Designing a minibinder against cytosine deaminase

A helical glutamine of cytosine deaminase, the target, lies against a loop of the 89-residue minibinder that serves as the starting design. All structures and binding outcomes described here are computed, and none is measured.

Target sequence: MDEFMQAAIAEAKQGRQEGGIPIGSVLIKDGKIVGRGHNKRVQDSDPVTHAEIDCLRNAGRIGSYRGTTLYSTLMPCYLCAGAVVQFGIKKVIAGESRTFPGAKEFMISHGVEVIDLNLDECEQMMSEFIQTNPELWNEDIGK

Starting binder sequence: VEQLLKNVAQTSKPQPENPDLTQAQHRRAAQSKIRVLRKALRQARAEGESAALKAKIRRLIRIARRLARARSAGERNALKREILRVLDQ

Modelled complex:
């Protein structure tokens, strides 16, 4: 498994340990992690701090997102996909999209290369959370 | 105030620890809890909540500070259970 996806999974597991939704992200520039984060909707009582948003916030002002790759354990939603397109991030690698289809086609239509690794570990981690915390998950996706 | 305390309850549920987490990661998680509790205290003051509720929130902040300094899974889970006990009062 790619070390960057392993880092995103580690972020997701930290979020789960904290009692939150187990979604993690890392941002890669020049072969290095320049940002990492995980969903903090519950931990910080912040409905917009999805994994990708936390990751970008923690990366801070890096000048340009040119040449960066965003890894997420789950296919980005429309909120996070908007940030991807707005900042010109041209490559997204998702761990899975079976538990949530996300905004894959939106990103592709805006010139983003989207790779779905369809990893069982990512799917199982999300499925376990959804089974035991359906109300927290439904809230995060507007249902 | 109620929703913020529900968030603190959710993040205080005991569970088997991931052994790969570092002390710094545990400290940061506890610090997030402290920030949420301080927000709850500010809201309680602004909304004129009872002295008892404000005292409860201050007690929760003290326990979360101990959680940030805890060095073992056993100590962290004991402090999380104490937080839940106080919330249930």
């Amino acid at each position: 498994m790619d070390e960057f996806m392993q880092a995103a999974i580690a972020e997701a597991k930290q979020g789960r340990q904290e009692g939150g939704i187990p979604i993690g992200s890392v941002l890669i520039k020049d072969g290095k992690i320049v940002g990492r984060g995980h969903n903090k909707r519950v931990q910080d009582s912040d409905p917009v701090t999805h994994a990708e948003i936390d990751c970008l916030r923690n990366a801070g002002r890096i000048g340009s997102y040119r040449g960066t790759t965003l890894y997420s354990t789950l296919m980005p939603c429309y909120l996070c996909a908007g940030a991807v397109v707005q900042f010109g991030i041209k490559k997204v690698i998702a761990g899975e999209s079976r538990t949530f289809p996300g905004a894959k086609e939106f990103m592709i239509s805006h010139g983003v290369e989207v790779i779905d690794l369809n990893l069982d570990e990512c799917e199982q981690m999300m499925s376990e959370f959804i089974q035991t915390n359906p109300e927290l998950w439904n809230e995060d996706i507007g249902k | 105030v109620e929703q913020l305390l529900k968030n603190v309850a959710q993040t205080s549920k005991p569970q088997p620890e991931n052994p790969d987490l570092t002390q710094a990661q545990h400290r940061r998680a506890a610090q997030s809890k402290i920030r949420v509790l301080r927000k709850a205290l500010r809201q309680a003051r602004a909304e004129g909540e009872s002295a008892a509720l404000k005292a409860k929130i201050r007690r929760l902040i003290r326990i979360a500070r101990r959680l940030a300094r805890a060095r073992s899974a056993g100590e962290r889970n004991a402090l999380k259970r104490e937080i839940l006990r106080v919330l249930d009062q």

That glutamine is Q17, which shares a target helix with K13, Q14, R16 and E18. The site also takes in target V42 to S45 and a stretch around L136. The binder meets it with its first two helices and the loop between them. Each design makes replacements in the reference, meaning the best binder so far, and is compared with it.

1. Binder Q10 hydrogen-bonds to the backbone of target G19 and rests against V42 and L136. Binder L21 lies on target Q14 and Q17, binder Q25 bonds to Q14, and binder R35 grazes target D44. What do Q10E, L21M, Q25H and R35M together mean for binding? Prediction: Greatly reduced binding, so the starting design remains the reference. The variant cannot be placed reliably on the target. Disturbing the glutamines' hydrogen bonds may be costly, but no single replacement can be blamed.

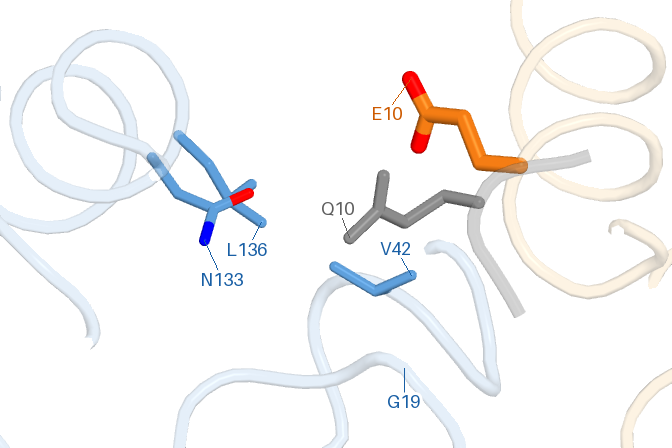
Binder Q10E is shown with target G19, V42, N133 and L136, with the old side chain gray, the new one orange and target residues blue. In every panel, a dashed line is a polar contact in that particular model; a bond that most other predictions lack is treated as absent in the text.

2. In the binder's loop, Q15 hydrogen-bonds to the backbone of target R16 and Q17, while L21 leans on target Q14 and Q17. Is a design with Q15R and L21F worse at binding than the reference? Prediction: Yes, worse, and it is set aside. Its position is uncertain. An arginine near target R16 could be repelled, or the phenylalanine could fit poorly.

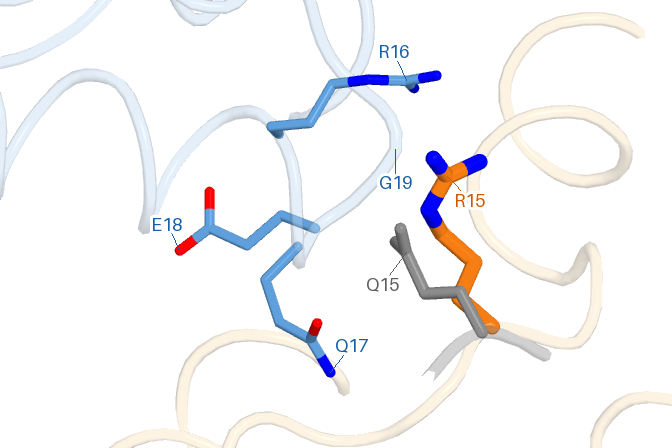
Binder Q15R is shown with target R16, Q17, E18 and G19.

3. Besides making those backbone bonds, binder Q15 rests against target Q17. Is the binder improved by Q15Y alone? Prediction: It appears so, and this design becomes the reference. The tyrosine gives up the backbone bonds and lies against both R16 and Q17 of the target, while binder T11 loses contact with target V42. A broad ring covering these long side chains probably outweighs the losses.

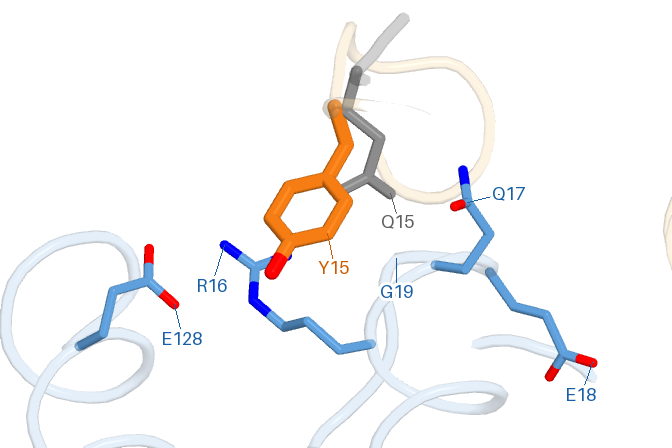
Binder Q15Y is shown with target R16, Q17, E18, G19 and E128.

4. V36, on the binder's second helix, sits against target D44. How does affinity change with V36H? Prediction: Affinity falls sharply, and the reference stands. The histidine touches target D44 and hydrogen-bonds to S45, and binder S32 gains a bond to the backbone of target Q43. However, binder T11 and A29 part from target Q43 and E18, respectively. In this design, accommodating the ring may cost packing elsewhere.

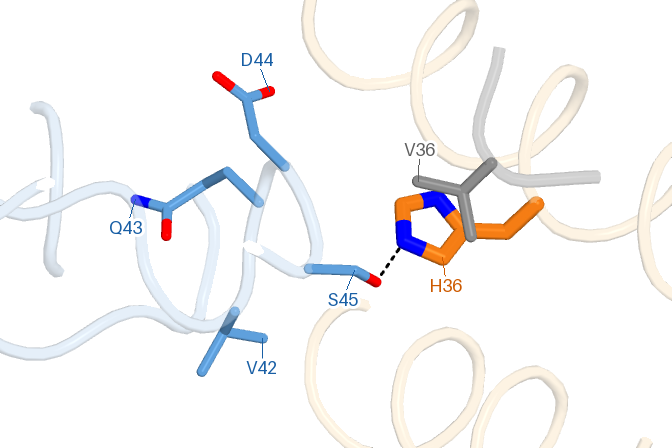
Binder V36H is shown with target V42, Q43, D44 and S45.

5. T11, on the binder's first helix, nestles against target E18 and Q43. Does T11S strengthen or weaken the complex? Prediction: It does neither, and threonine stays. Lacking the methyl group, serine only brushes target E18, G19 and V42, while binder N7 gains contact with target S45. Either the methyl contributes little or the added contact makes up for it.

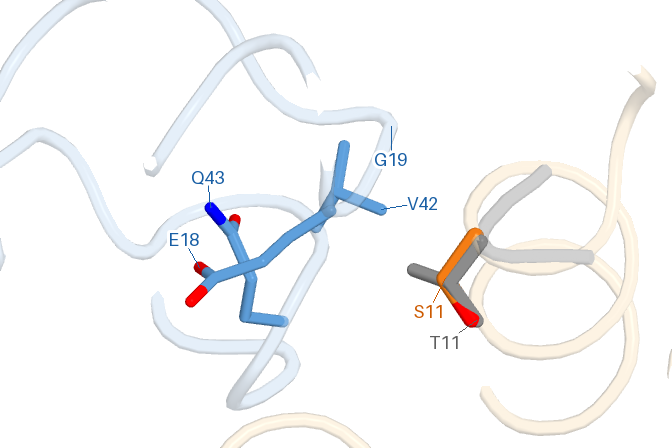
Binder T11S is shown with target E18, G19, V42 and Q43.

6. In the reference, binder Q10 bonds to target G19 and N133 and touches V42 and L136, while binder T11 meets target E18 and Q43. Binder E17 rests on target Q17, which binder P16 skims. What is the binding consequence of Q10M, T11H, P16S and E17S? Prediction: Much weaker binding, so none is kept. No dependable arrangement of the complex emerges. Methionine cannot reproduce the glutamine's hydrogen bonds, one possible cause among several.

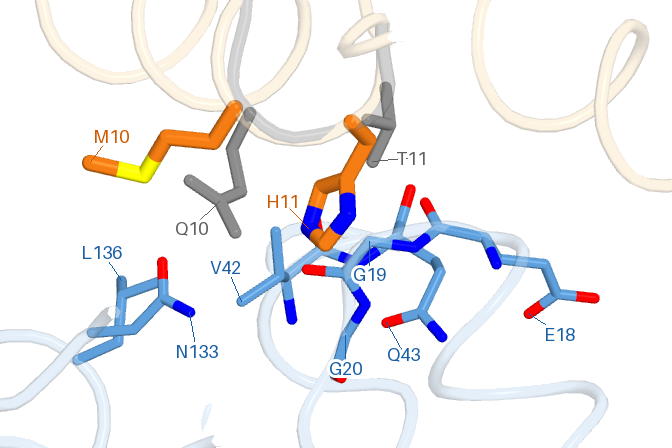
Binder T11H and Q10M, laid onto the earlier design's pose, are shown with target E18, G19, V42, Q43, N133 and L136.

7. Binder Q25 hydrogen-bonds to target Q14, and binder V36 contacts target D44. Does a design with Q25R and V36S bind less well than the reference? Prediction: Yes, far less well, and it is dropped. The arginine still bonds to target Q14 and adds a salt bridge to E11, but comes close to target R36. The serine bonds to the backbone of target Q43, which loses its contact with binder T11. Repulsion between the arginines or lost packing may outweigh the new bonds.

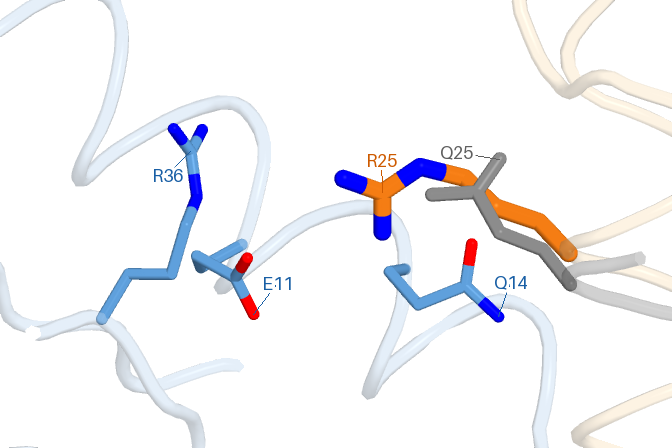
Binder Q25R is shown with target E11, Q14 and R36.

8. L4, early in the binder's first helix, only just reaches target S45. Does L4E improve the binder? Prediction: It appears not; binding is about the same, and the reference is unchanged. Glutamate makes equally faint contact, while binder N7 and V36 settle against target V42 and S45, respectively. This position seems too peripheral to matter much.

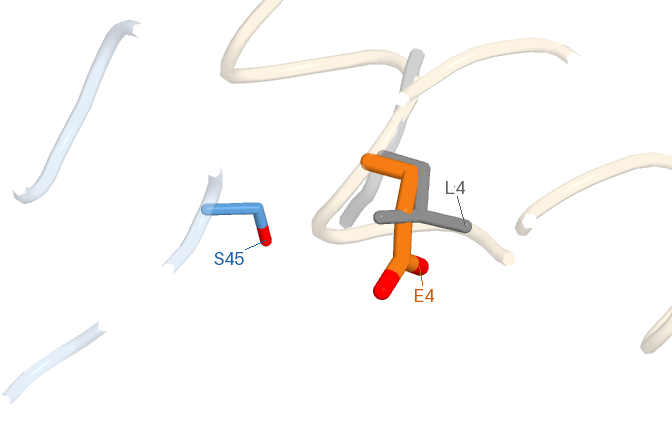
Binder L4E is shown with target S45.

9. Binder Q10 links target G19 and N133 by hydrogen bonds, and binder Y15 covers target R16 and Q17. What happens to affinity with Q10R and Y15Q? Prediction: Affinity drops steeply, and neither is carried forward. The new contacts cannot be assigned with confidence. Undoing the favorable tyrosine probably explains part of the drop, and arginine may be too long for the space Q10 fills.

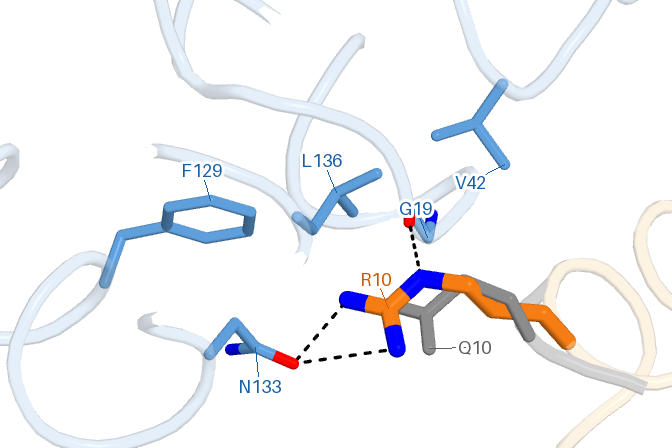
Binder Q10R is shown with target G19, V42, F129, N133 and L136.

10. Binder Q10 sits against target V42 and L136, binder E17 touches target Q17, and binder S32 bonds to target D44. A73, on the binder's fourth helix, has no lasting target contact. Do Q10R, E17A, S32N and A73S strengthen or weaken the complex? Prediction: They weaken it greatly, and the reference holds. The binder finds no convincing placement. Q10R is again a suspect, though it is not tested alone.

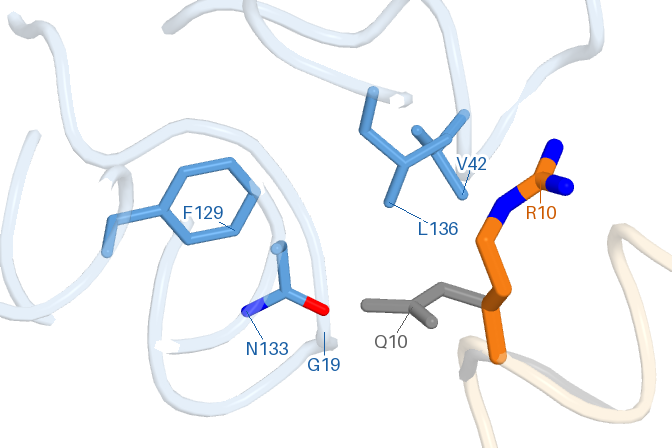
Binder Q10R, laid onto the earlier design's pose, is shown with target G19, V42, F129, N133 and L136.

11. Along the binder's loop, K13 grazes target N133. Binder P16, E17 and L21 all meet target Q17, the proline only faintly, and L21 also touches target Q14. How do K13E, P16I, E17S and L21V affect binding? Prediction: Binding is much reduced, and the design is discarded. There is no trustworthy structure to explain why. Removing proline may loosen the loop, and the shorter side chains may cover less of the target helix.

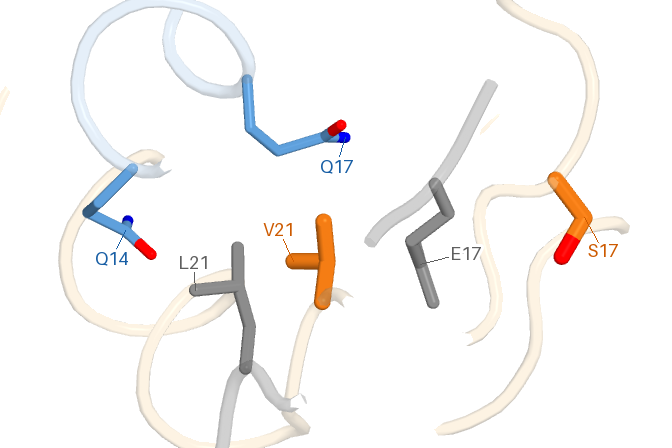
Binder L21V and E17S are shown with target Q14 and Q17.

12. Binder K13 has only that glancing contact with target N133. Is the design with K13E alone a worse binder than the reference? Prediction: Yes, worse, so lysine stays. The glutamate makes no steady contact, and binder T11 regains target V42. These contacts do little to explain the loss, though an added negative charge may be unwelcome near the site's acidic residues.

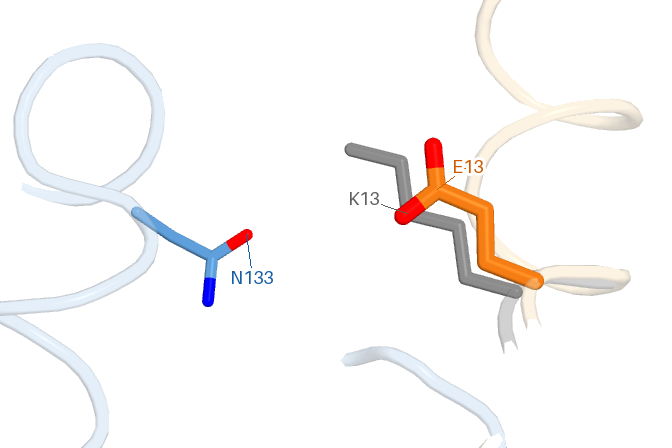
Binder K13E is shown with target N133.

13. Binder N18 hydrogen-bonds through its backbone to target Q17, and binder L21 lies across target Q14 and Q17. Is the binder improved by N18Y and L21I? Prediction: It appears so, and both enter the reference. The tyrosine keeps the backbone bond and spreads over target K13, R16 and Q17, while isoleucine preserves the leucine's contacts. Binder H26 meets target Q17 as binder Y15 leaves it, and binder N7 gains packing against target V42 and S45. A ring lying along the hydrocarbon stems of lysine and arginine is a plausible source of the gain, but neither replacement is isolated.

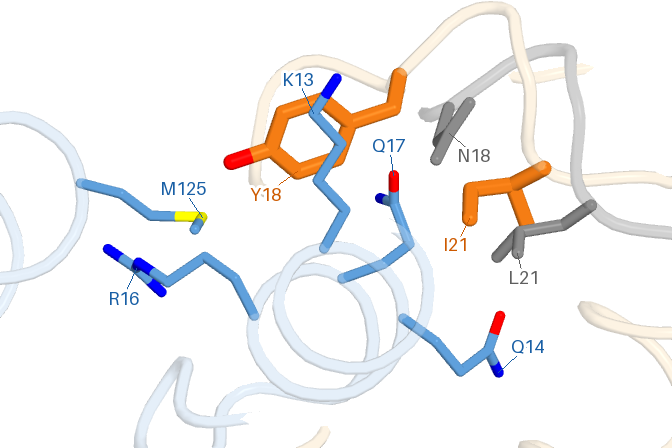
Binder N18Y and L21I are shown with target K13, Q14, R16, Q17 and M125.

14. Binder N7 bonds to target S45 and the V42 backbone, and binder Y18 covers target K13, R16 and Q17. Binder P16 and V36 lightly touch target Q17 and Q43, respectively. How does affinity respond to N7A, P16D, Y18I and V36L? Prediction: Affinity falls a long way, and the reference stays. The geometry of the complex is unresolved. Alanine lacks the bonding amide and isoleucine the broad ring, and either loss could contribute.

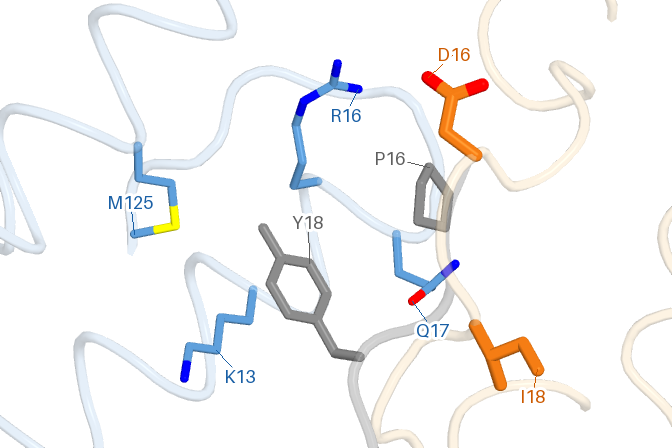
Binder Y18I and P16D, laid onto the earlier design's pose, are shown with target K13, R16, Q17 and M125.

15. Binder L4 skims target S45, binder S32 brushes target Q43 and D44, and binder V36 just reaches target Q43. L84, on the binder's fourth helix, has no steady target contact. Do L4A, S32D, V36H and L84V strengthen or weaken the complex? Prediction: They strengthen it, and this design becomes the reference. The histidine hydrogen-bonds to the backbone of target Q43 and to D44, on which it also rests. The other new residues make no lasting contact. Those bonds may help, yet V36H alone is strongly unfavorable in design 4, so any benefit seems to depend on the accompanying replacements or the altered loop.

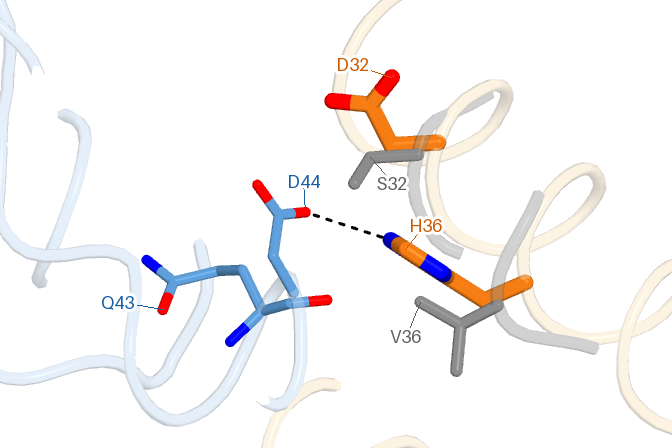
Binder V36H and S32D are shown with target Q43 and D44.

16. Binder Y15 now rests on target R16 and bonds to E128, while binder H36 bonds to target Q43 and D44. What do Y15N and H36K do to binding? Prediction: Binding is greatly reduced, and neither is adopted. The asparagine bonds to the backbone of target R16. The lysine keeps the bond to target Q43 and forms a salt bridge with D44. Binder T11 and P16 gain contacts, but binder Q10 lets go of target G19 and V42. Losing the rings and disturbing Q10 probably cost more than the salt bridge returns.

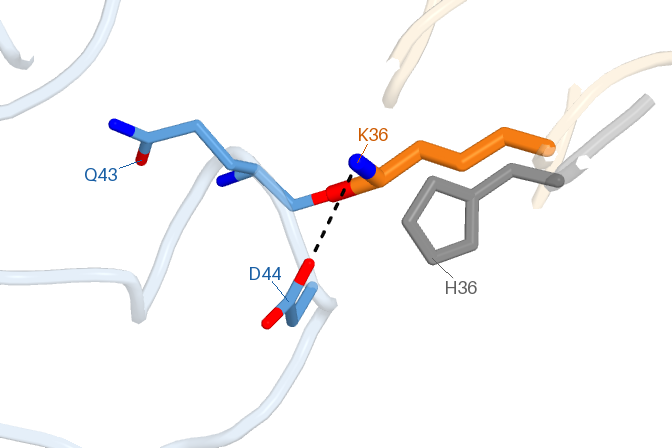
Binder H36K is shown with target Q43 and D44.

17. Binder Q3 grazes target S45. Binder Y15 and Y18 between them engage target K13, R16, Q17 and E128, and binder H36 holds target Q43 and D44. Is a design with Q3I, Y15Q, Y18N and H36V worse at binding than the reference? Prediction: Yes, far worse, and the reference is retained. No reliable binding position is found. Returning the three rings to their starting residues likely removes useful packing and hydrogen bonds.

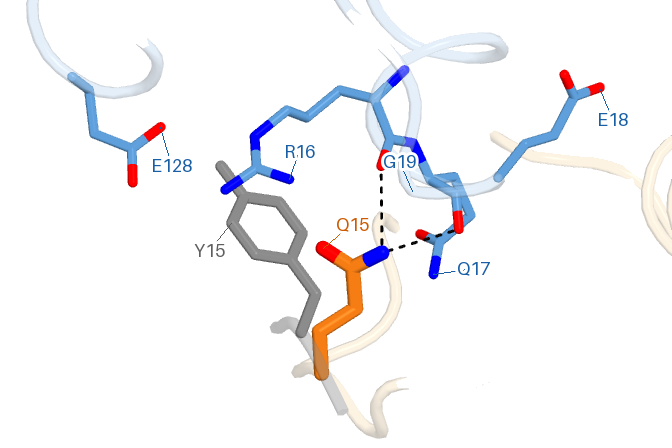
Binder Y15Q is shown with target R16, Q17, E18, G19 and E128.

The best binder overall is design 15, which carries L4A, Q15Y, N18Y, L21I, S32D, V36H and L84V. It is predicted to bind far better than the starting design, and its interface is modelled with confidence.

Final binder sequence: VEQALKNVAQTSKPYPEYPDITQAQHRRAAQDKIRHLRKALRQARAEGESAALKAKIRRLIRIARRLARARSAGERNALKREIVRVLDQ

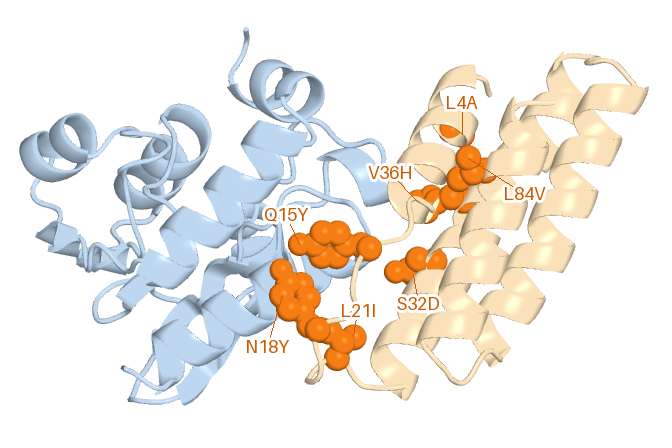
The whole final complex is shown with the target pale blue, the binder pale orange and side chains that differ from the start as orange spheres.

What does this target want from a binder? The predictions favor tyrosines at binder loop positions 15 and 18, lying over target K13, R16 and Q17, although only Q15Y shows its benefit in isolation. Around them, the favored design has an aliphatic I21 and a hydrogen-bonding Q25 at target Q14, along with a small A29 against target E18. Binder E17 and H26 touch target Q17, and binder D20 forms a salt bridge with target K13.

On the binder's first helix, the predictions favor keeping the amides of N7, at target V42 and S45, and Q10, between target G19 and N133. Every design replacing either is predicted to bind far worse, though always with other replacements present. At binder position 36, a histidine bonded to target Q43 and D44 is favored only in the setting of the final design. Binder position 4 tolerates change, and position 11 accepts serine.

The predictions argue against glutamate at binder position 13 and against trading the interface rings for smaller side chains. They also discourage adding a hydrogen bond or salt bridge at the expense of existing packing.